# Nanobody design against Vibrio FadR

The target is FadR, a GntR-family transcriptional regulator from Vibrio.

Target sequence: METSGLHILDTLMTLDADNATSIVEDLLAARTNISPIFMRYAFKANKDNAERTIEGIIESCESLLNAESWDAFIESSPYADKLKAHVKDDGDKDEAARQASLIAQTFNFYDYSLFQRLAFHSGNQIYGLIFNGLKKLYDRVGSYYFSNPEARTLALNFYKELLEVCRTGDRDRLPNAIRQYGMESGQIWNQMKTTLPSNFTEDDS

Starting nanobody, numbered sequentially along the chain: QVQLVESGGALVQPGGSLRLSCAASGFTGSIIRARWYRQAPGKEREWVAGMLVTFGSISYEDSVKGRFTISRDDARNTVYLQMNSLKPEDTAVYYCNVLSQRTYWGQGTQVTVSS

Folding the sequences together gives this model.
Amino acid sequence: METSGLHILDTLMTLDADNATSIVEDLLAARTNISPIFMRYAFKANKDNAERTIEGIIESCESLLNAESWDAFIESSPYADKLKAHVKDDGDKDEAARQASLIAQTFNFYDYSLFQRLAFHSGNQIYGLIFNGLKKLYDRVGSYYFSNPEARTLALNFYKELLEVCRTGDRDRLPNAIRQYGMESGQIWNQMKTTLPSNFTEDDS
Amino acid sequence: QVQLVESGGALVQPGGSLRLSCAASGFTGSIIRARWYRQAPGKEREWVAGMLVTFGSISYEDSVKGRFTISRDDARNTVYLQMNSLKPEDTAVYYCNVLSQRTYWGQGTQVTVSS
């Protein structure tokens, strides 16, 4: 039996663009507000796992962005089957648009994985379950947002800052770092939301 | 080599104005973001203003909003901080920070607001 909760947010996105934009802004604000809390706990109580998670995400993102194409990236990926199961490969797109879409969806998978895994590393399962409940919404937003190369560069730099904080133990930097990333990513979204793709509010089928 | 050189720091009376410059050279990629930070003696470095370069999106710390203006000159590859209505609490070393493929810092320029 499915009960309403965070799951309903993706359905509300399909109503119209104004609802979709408002829900995205709420998602970004909620992530910015709760991330300092669970990341502080993850870096304190689960430092080695948090560090390995962030390192792995950085390495995966750099491998993706340095590849000649998504097809070249996926051929050499040890996680190809898992990634293919998570992305939507639209054969109706022209090849450049297809490659760009697959890169955006794959980068979003890594971005989601970073937050979701750090939330579980906090030792409080509720934070992780919140991200599980948000996955469909997160994927819809991120598949579009991460089509912007500057959005990807900004995120990768943020992951590197998180790694430095984790390694040095200077956790007092977390609230500022996360707030500034939230503000900057929100500014990119504010520009991108003016040109939403026609399929942004479509049902996920 | 990537270089960021700040200039324009000076001694100024309360209510005065200064314009800081951050000249950027040696970058191999596009500048994505520019920021100004400041650090007063005995305090932690704090963010002052930021700009996302492609869209010109700008933000300020609340204490400087309406008094400080960040801007950029693409032709000179230079970021500016116009500081008006300066107060003694604005006294600090001001640093430029730029993101391209990674972050870079300048060496800082001293601003002193004192009678």

All structures and binding outcomes here are computed predictions, not measurements.

## CDR1 and CDR2 near the target's Glu150 and Gln187

The first variant carries T54V in CDR2, where threonine hydrogen-bonds to and packs against the target's Glu150. Relative to the template (the best design so far), it is predicted to impair binding severely. No reliable pose emerges. Valine matches threonine's shape but lacks its hydroxyl, so a purely nonpolar group may sit poorly beside this carboxylate.

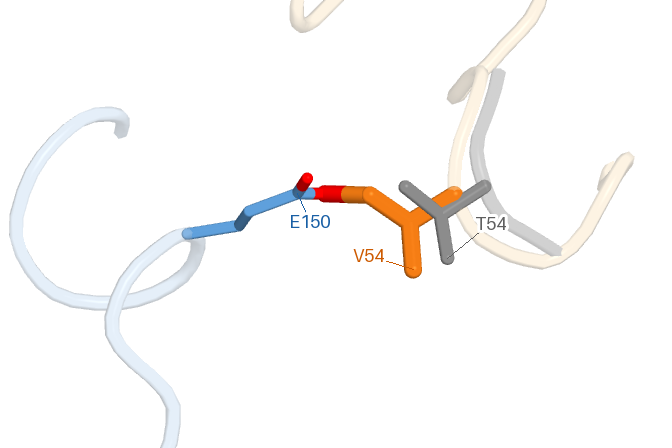
T54V beside the target's Glu150, with the old side chain gray, the new one orange and the target blue. Only one of the repeated predictions is pictured each time, with dashes for its possible hydrogen bonds; only those that persist from model to model count as bonds in the text.

I32R replaces a CDR1 isoleucine that also rests on the target's Glu150. Predicted binding is greatly impaired, and the complex cannot be placed with confidence. Although arginine complements glutamate in charge, it may be too long or too polar for this spot.

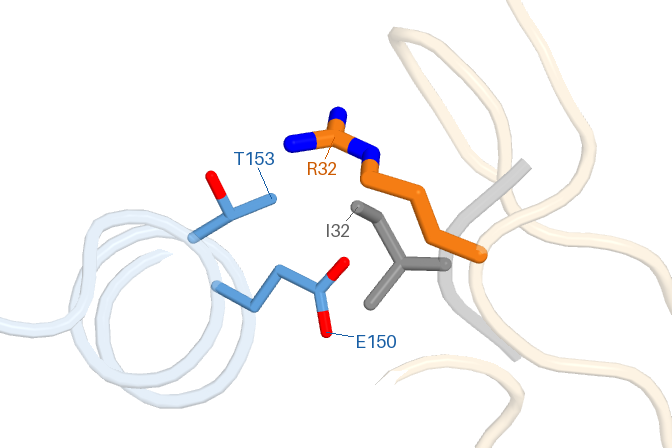
I32R overlaid on the template's pose, near the target's Glu150 and Thr153.

S57Q lengthens a CDR2 serine lying against the target's Gln187. This is predicted to impair binding. Glutamine keeps that contact, and the binder's Thr103 gains a hydrogen bond to the target's Asn157, so the contacts do not explain the decline.

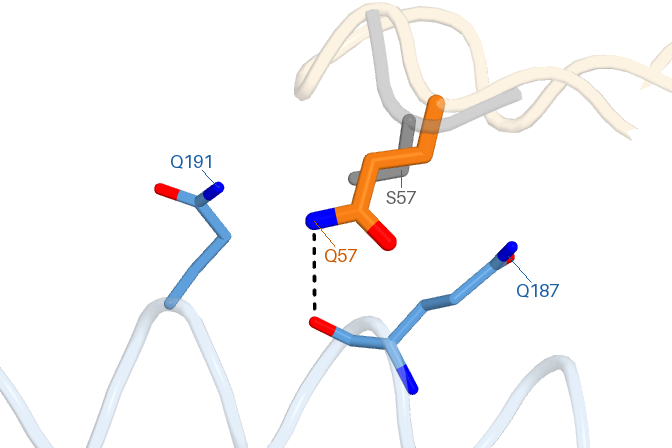
S57Q with the target's Gln187 and Gln191.

S57G removes the same serine's side chain. Predicted binding is essentially unchanged, and the template stays. Glycine only grazes the target's Gln187, suggesting that the serine contributes little.

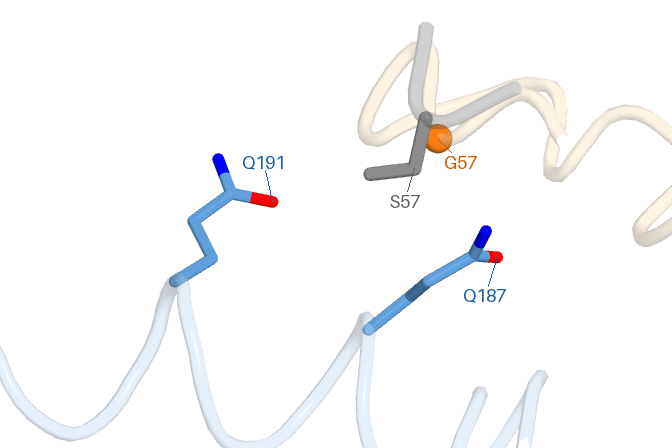
S57G with the target's Gln187 and Gln191.

## CDR1 and CDR2 around the target's Glu184

The next variant combines I32D, R33N, R35Q and L52I. In the template, Ile32 meets the target's Glu150, both arginines form salt bridges with its Glu184, Arg35 hydrogen-bonds to its Gln180, and Leu52 packs on its Glu184, Gln187 and Ile188. The set is predicted to impair binding heavily. The nanobody shifts to another pose, where Asp32 pairs with the target's Arg117 and Gln35 leans on the target's Arg52. Removing two positive charges and adding a negative one probably suits the acidic original site poorly.

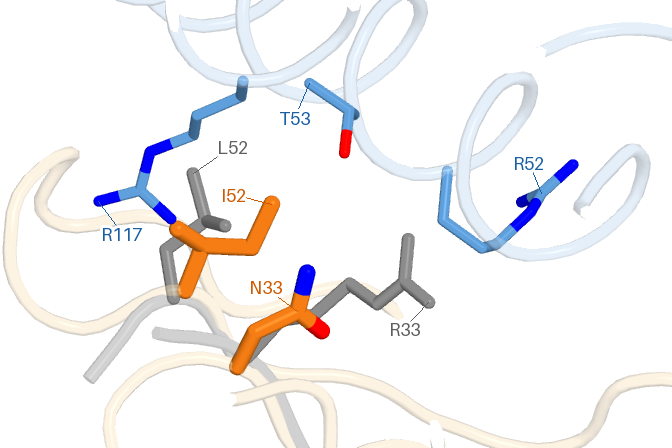
L52I and R33N near the target's Arg52, Thr53 and Arg117, with the old binder laid onto the new pose.

I32V trims a carbon from the isoleucine touching the target's Glu150. It is predicted to improve binding and enters the template. Valine packs against the target's Glu150, Thr153 and Leu154, while the binder's Leu52 gains contact with Leu154 and its Leu99 with Thr153. The smaller side chain seems to let the loops settle closer to this helix.

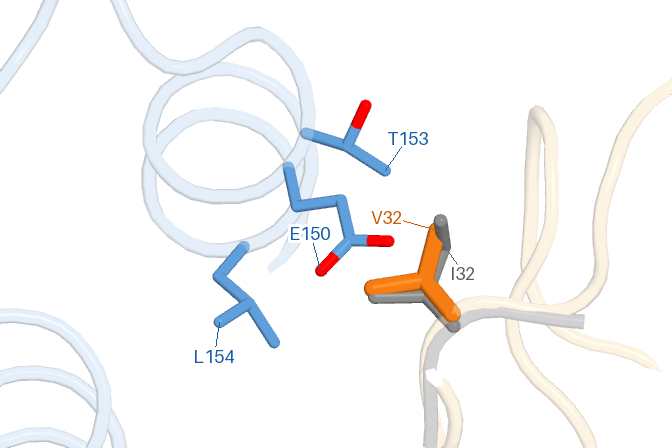
I32V with the target's Glu150, Thr153 and Leu154.

R33W and L52K change two residues that both touch the target's Leu154 and Glu184, the arginine also forming a salt bridge with the latter. Together they are predicted to impair binding sharply, leaving no dependable pose. Tryptophan may crowd the site, or lysine may bury a charge where leucine met nonpolar surface.

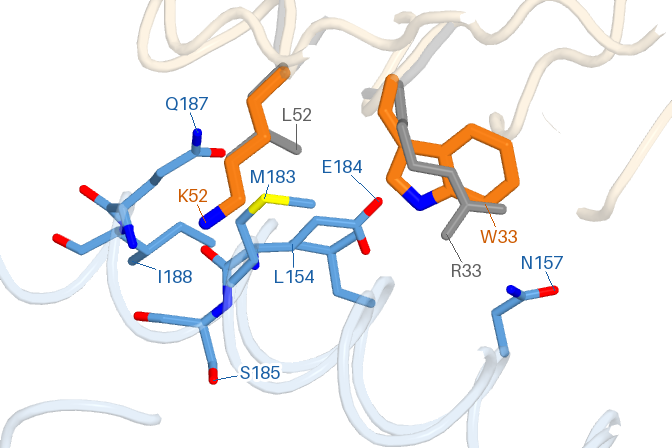
L52K and R33W overlaid on the template's pose, near the target's Leu154, Glu184, Gln187 and Ile188.

R33Q neutralizes that same arginine, while S100Y enlarges a CDR3 serine that just brushes the target's Thr153. The pair is predicted to impair binding greatly. With no trustworthy pose, the effects of the changed contact with the target's Glu184 and of tyrosine's bulk cannot be separated.

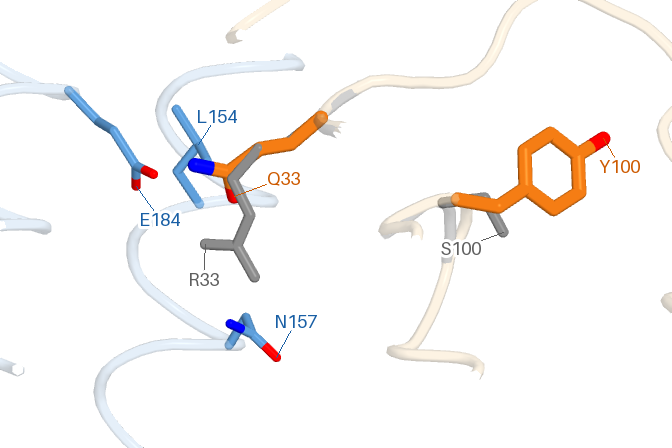
R33Q and S100Y overlaid on the template's pose, with the target's Leu154, Asn157 and Glu184.

## CDR2 along the target's helices

F55I and S57A replace a phenylalanine resting on the target's Ile188 and Gln191 and the serine against its Gln187. The variant is predicted to improve binding, and both mutations carry forward. Ile55 keeps the phenylalanine's partners and adds Gln187, which Ala57 also touches. Compact aliphatic groups may fit this helix better, though neither mutation is tested alone.

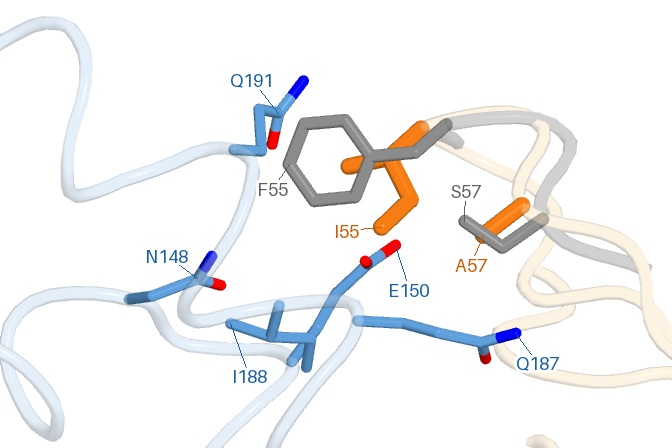
F55I and S57A near the target's Gln187, Ile188 and Gln191.

T54K changes the threonine hydrogen-bonded to the target's Glu150, and I58T an isoleucine that skims its Gln187. Predicted binding improves, making this the template. Lys54 packs on Glu150 without the hydrogen bond, while the backbone of Thr58 gains one to Gln187. The original bond is thus dispensable here. Unlike valine, lysine is polar and may benefit from the nearby negative charge, but either mutation could account for the gain.

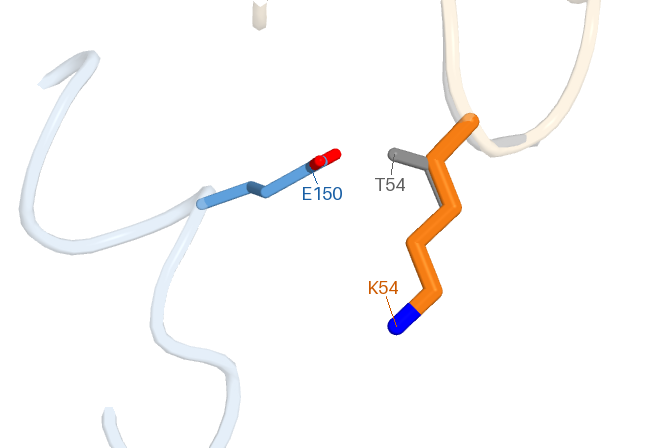
T54K beside the target's Glu150.

## The three loops around the target's Leu154 and Asn157

L52R and L99F alter two leucines flanking the target's Leu154. Leu52 also reaches the target's Glu184, Gln187 and Ile188, and Leu99 its Thr153 and Asn157. A steep loss of binding is predicted, with no credible pose. Both replacements are larger and may overfill a snug patch, and arginine, like lysine earlier, brings charge to it.

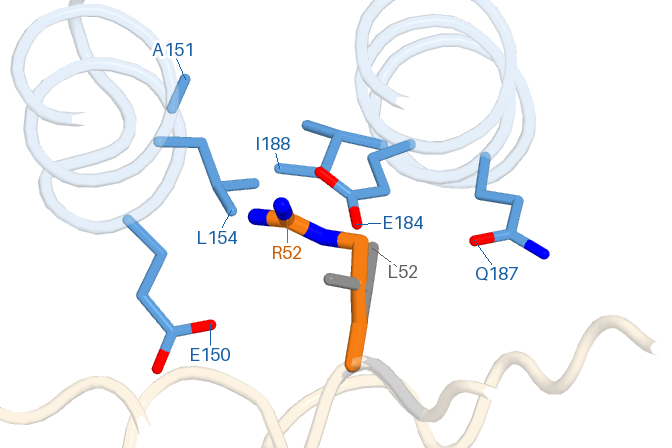
L52R overlaid on the template's pose, near the target's Leu154, Glu184, Gln187 and Ile188.

R33S, A34V, Q101R and T103S come together. Arg33 packs on the target's Leu154 and forms a salt bridge with its Glu184, Ala34 has no stable contact, and Gln101 and Thr103 graze the target's Lys160 and Asn157, respectively. The combination is predicted to improve binding, and all four join the template.

Ser33 now hydrogen-bonds to the target's Glu184, so a salt bridge from this position is not essential. The binder's Arg35 moves its hydrogen bond from the target's Gln180 to Asn157, and framework Tyr37 takes over Gln180. Val34 and Arg101 make no lasting contact, and Ser103 still grazes Asn157. The rearranged network may outweigh two apparent costs: the binder's Ile55 leaves the target's Ile188, and its Glu44 approaches the like-charged target Asp170.

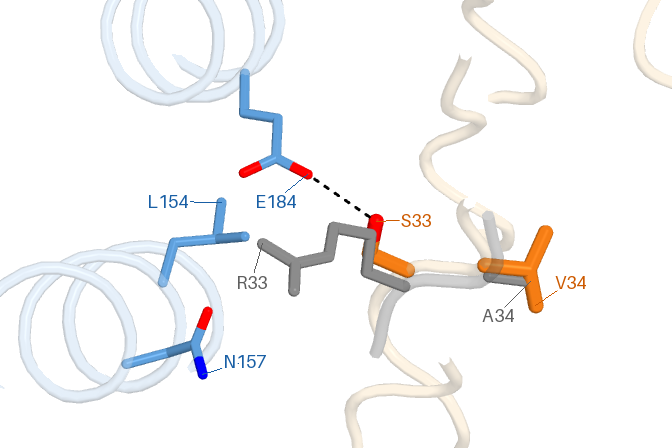
R33S and A34V with the target's Leu154, Asn157 and Glu184.

T58L replaces the threonine whose backbone bonds to the target's Gln187, and S103Y the serine at the edge of its Asn157. This variant is predicted to impair binding. Both contacts persist, leaving the cause unclear; the larger side chains find no new partners.

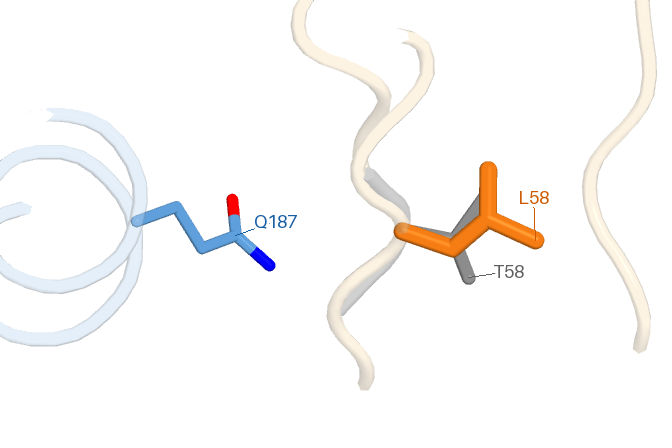
T58L beside the target's Gln187.

R35Y and L99A change the arginine linking the target's Asn157 and Glu184 and the leucine covering its Thr153, Leu154 and Asn157. Predicted binding is badly impaired, and no pose is convincing. Tyrosine cannot form the salt bridge and alanine offers little packing surface, so either could be responsible.

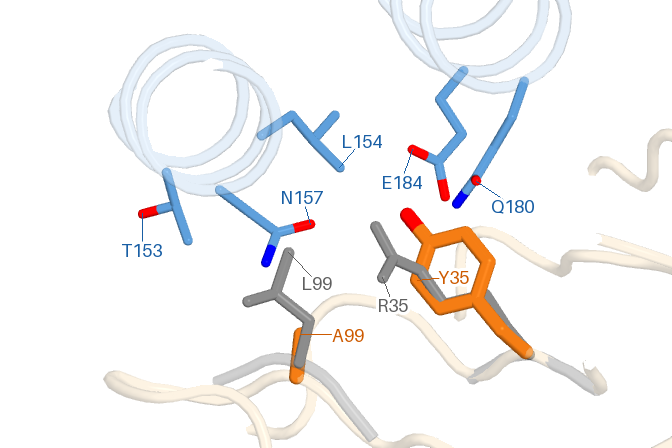
R35Y and L99A overlaid on the template's pose, with the target's Thr153, Leu154, Asn157, Gln180 and Glu184.

Another variant joins V32A, A57P, L99V and S103P. Val32 and Leu99 share the target's Thr153 and Leu154, Ala57 touches its Gln187, and Ser103 lightly meets its Asn157. These mutations are predicted to impair binding drastically, and no reliable pose results. Shrinking both nonpolar residues may leave gaps, while the prolines may distort the loops.

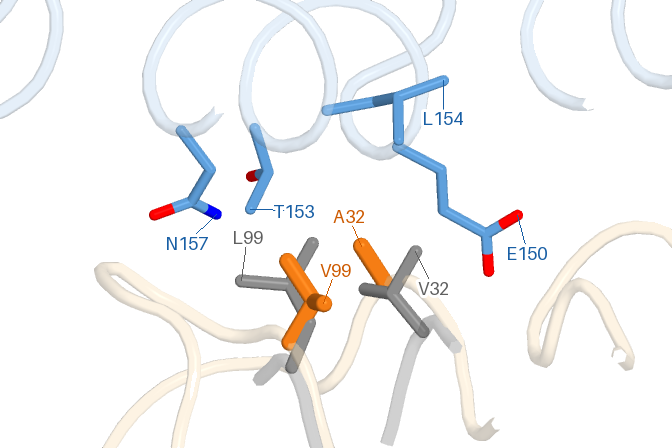
V32A and L99V near the target's Glu150, Thr153, Leu154 and Asn157.

S30P and S100A replace two serines, the first without steady target contact and the second barely reaching the target's Thr153. Predicted binding holds about level, and the template is retained. The new residues remain just as peripheral, which probably explains the tolerance, although the binder's Ile55 loses its packing on the target's Gln187.

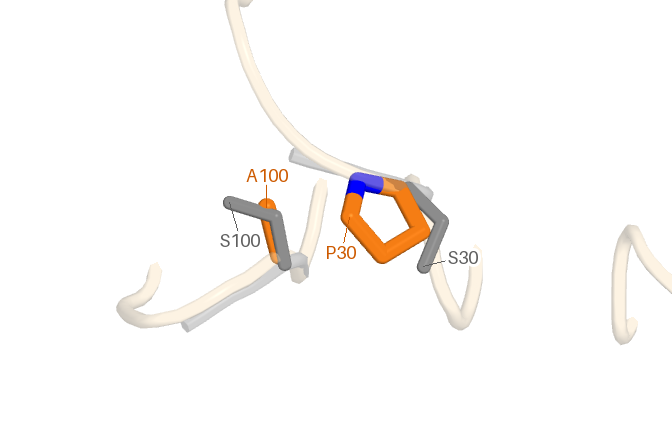
S100A and S30P, with no target residue close enough to be drawn.

## The interface as a whole

The best design carries I32V, R33S, A34V, T54K, F55I, S57A, I58T, Q101R and T103S. It is predicted to bind far better than the starting nanobody, with a confidently modelled interface.

Final sequence: QVQLVESGGALVQPGGSLRLSCAASGFTGSIVSVRWYRQAPGKEREWVAGMLVKIGATSYEDSVKGRFTISRDDARNTVYLQMNSLKPEDTAVYYCNVLSRRSYWGQGTQVTVSS

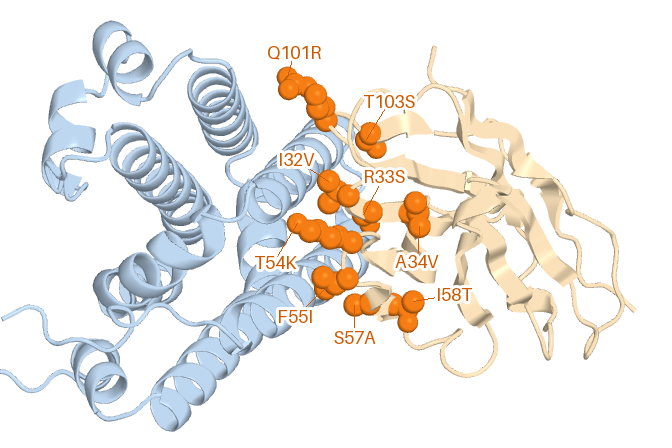
The final complex, with the target pale blue, the binder pale orange and mutated side chains as orange spheres.

The predictions favor medium-sized aliphatic residues around the target's Leu154, supplied by the binder's Val32, Leu52 and Leu99. Beside these, they favor a polar network: Arg35 to the target's Glu184 and Asn157, Ser33 to Glu184, and Tyr37 to Gln180. Binder position 54 appears to need a polar or positive side chain next to the target's Glu150. Along the target's Gln187, the favored combination is Ile55, a small residue at 57 and a backbone hydrogen bond from Thr58. The framework also takes part, with Trp47 and nearby CDR2 Ser59 on the target's Met183 and Arg45 paired with its Glu164, though these positions are untested.

The predictions argue against arginine at binder position 32, valine at 54 and glutamine at 57. Positive charge at 52, resizing Leu99 and replacing Arg35 also look risky, although each is seen only alongside other mutations. Despite the site's many acidic residues, added positive charge seems useful only where the side chain fits.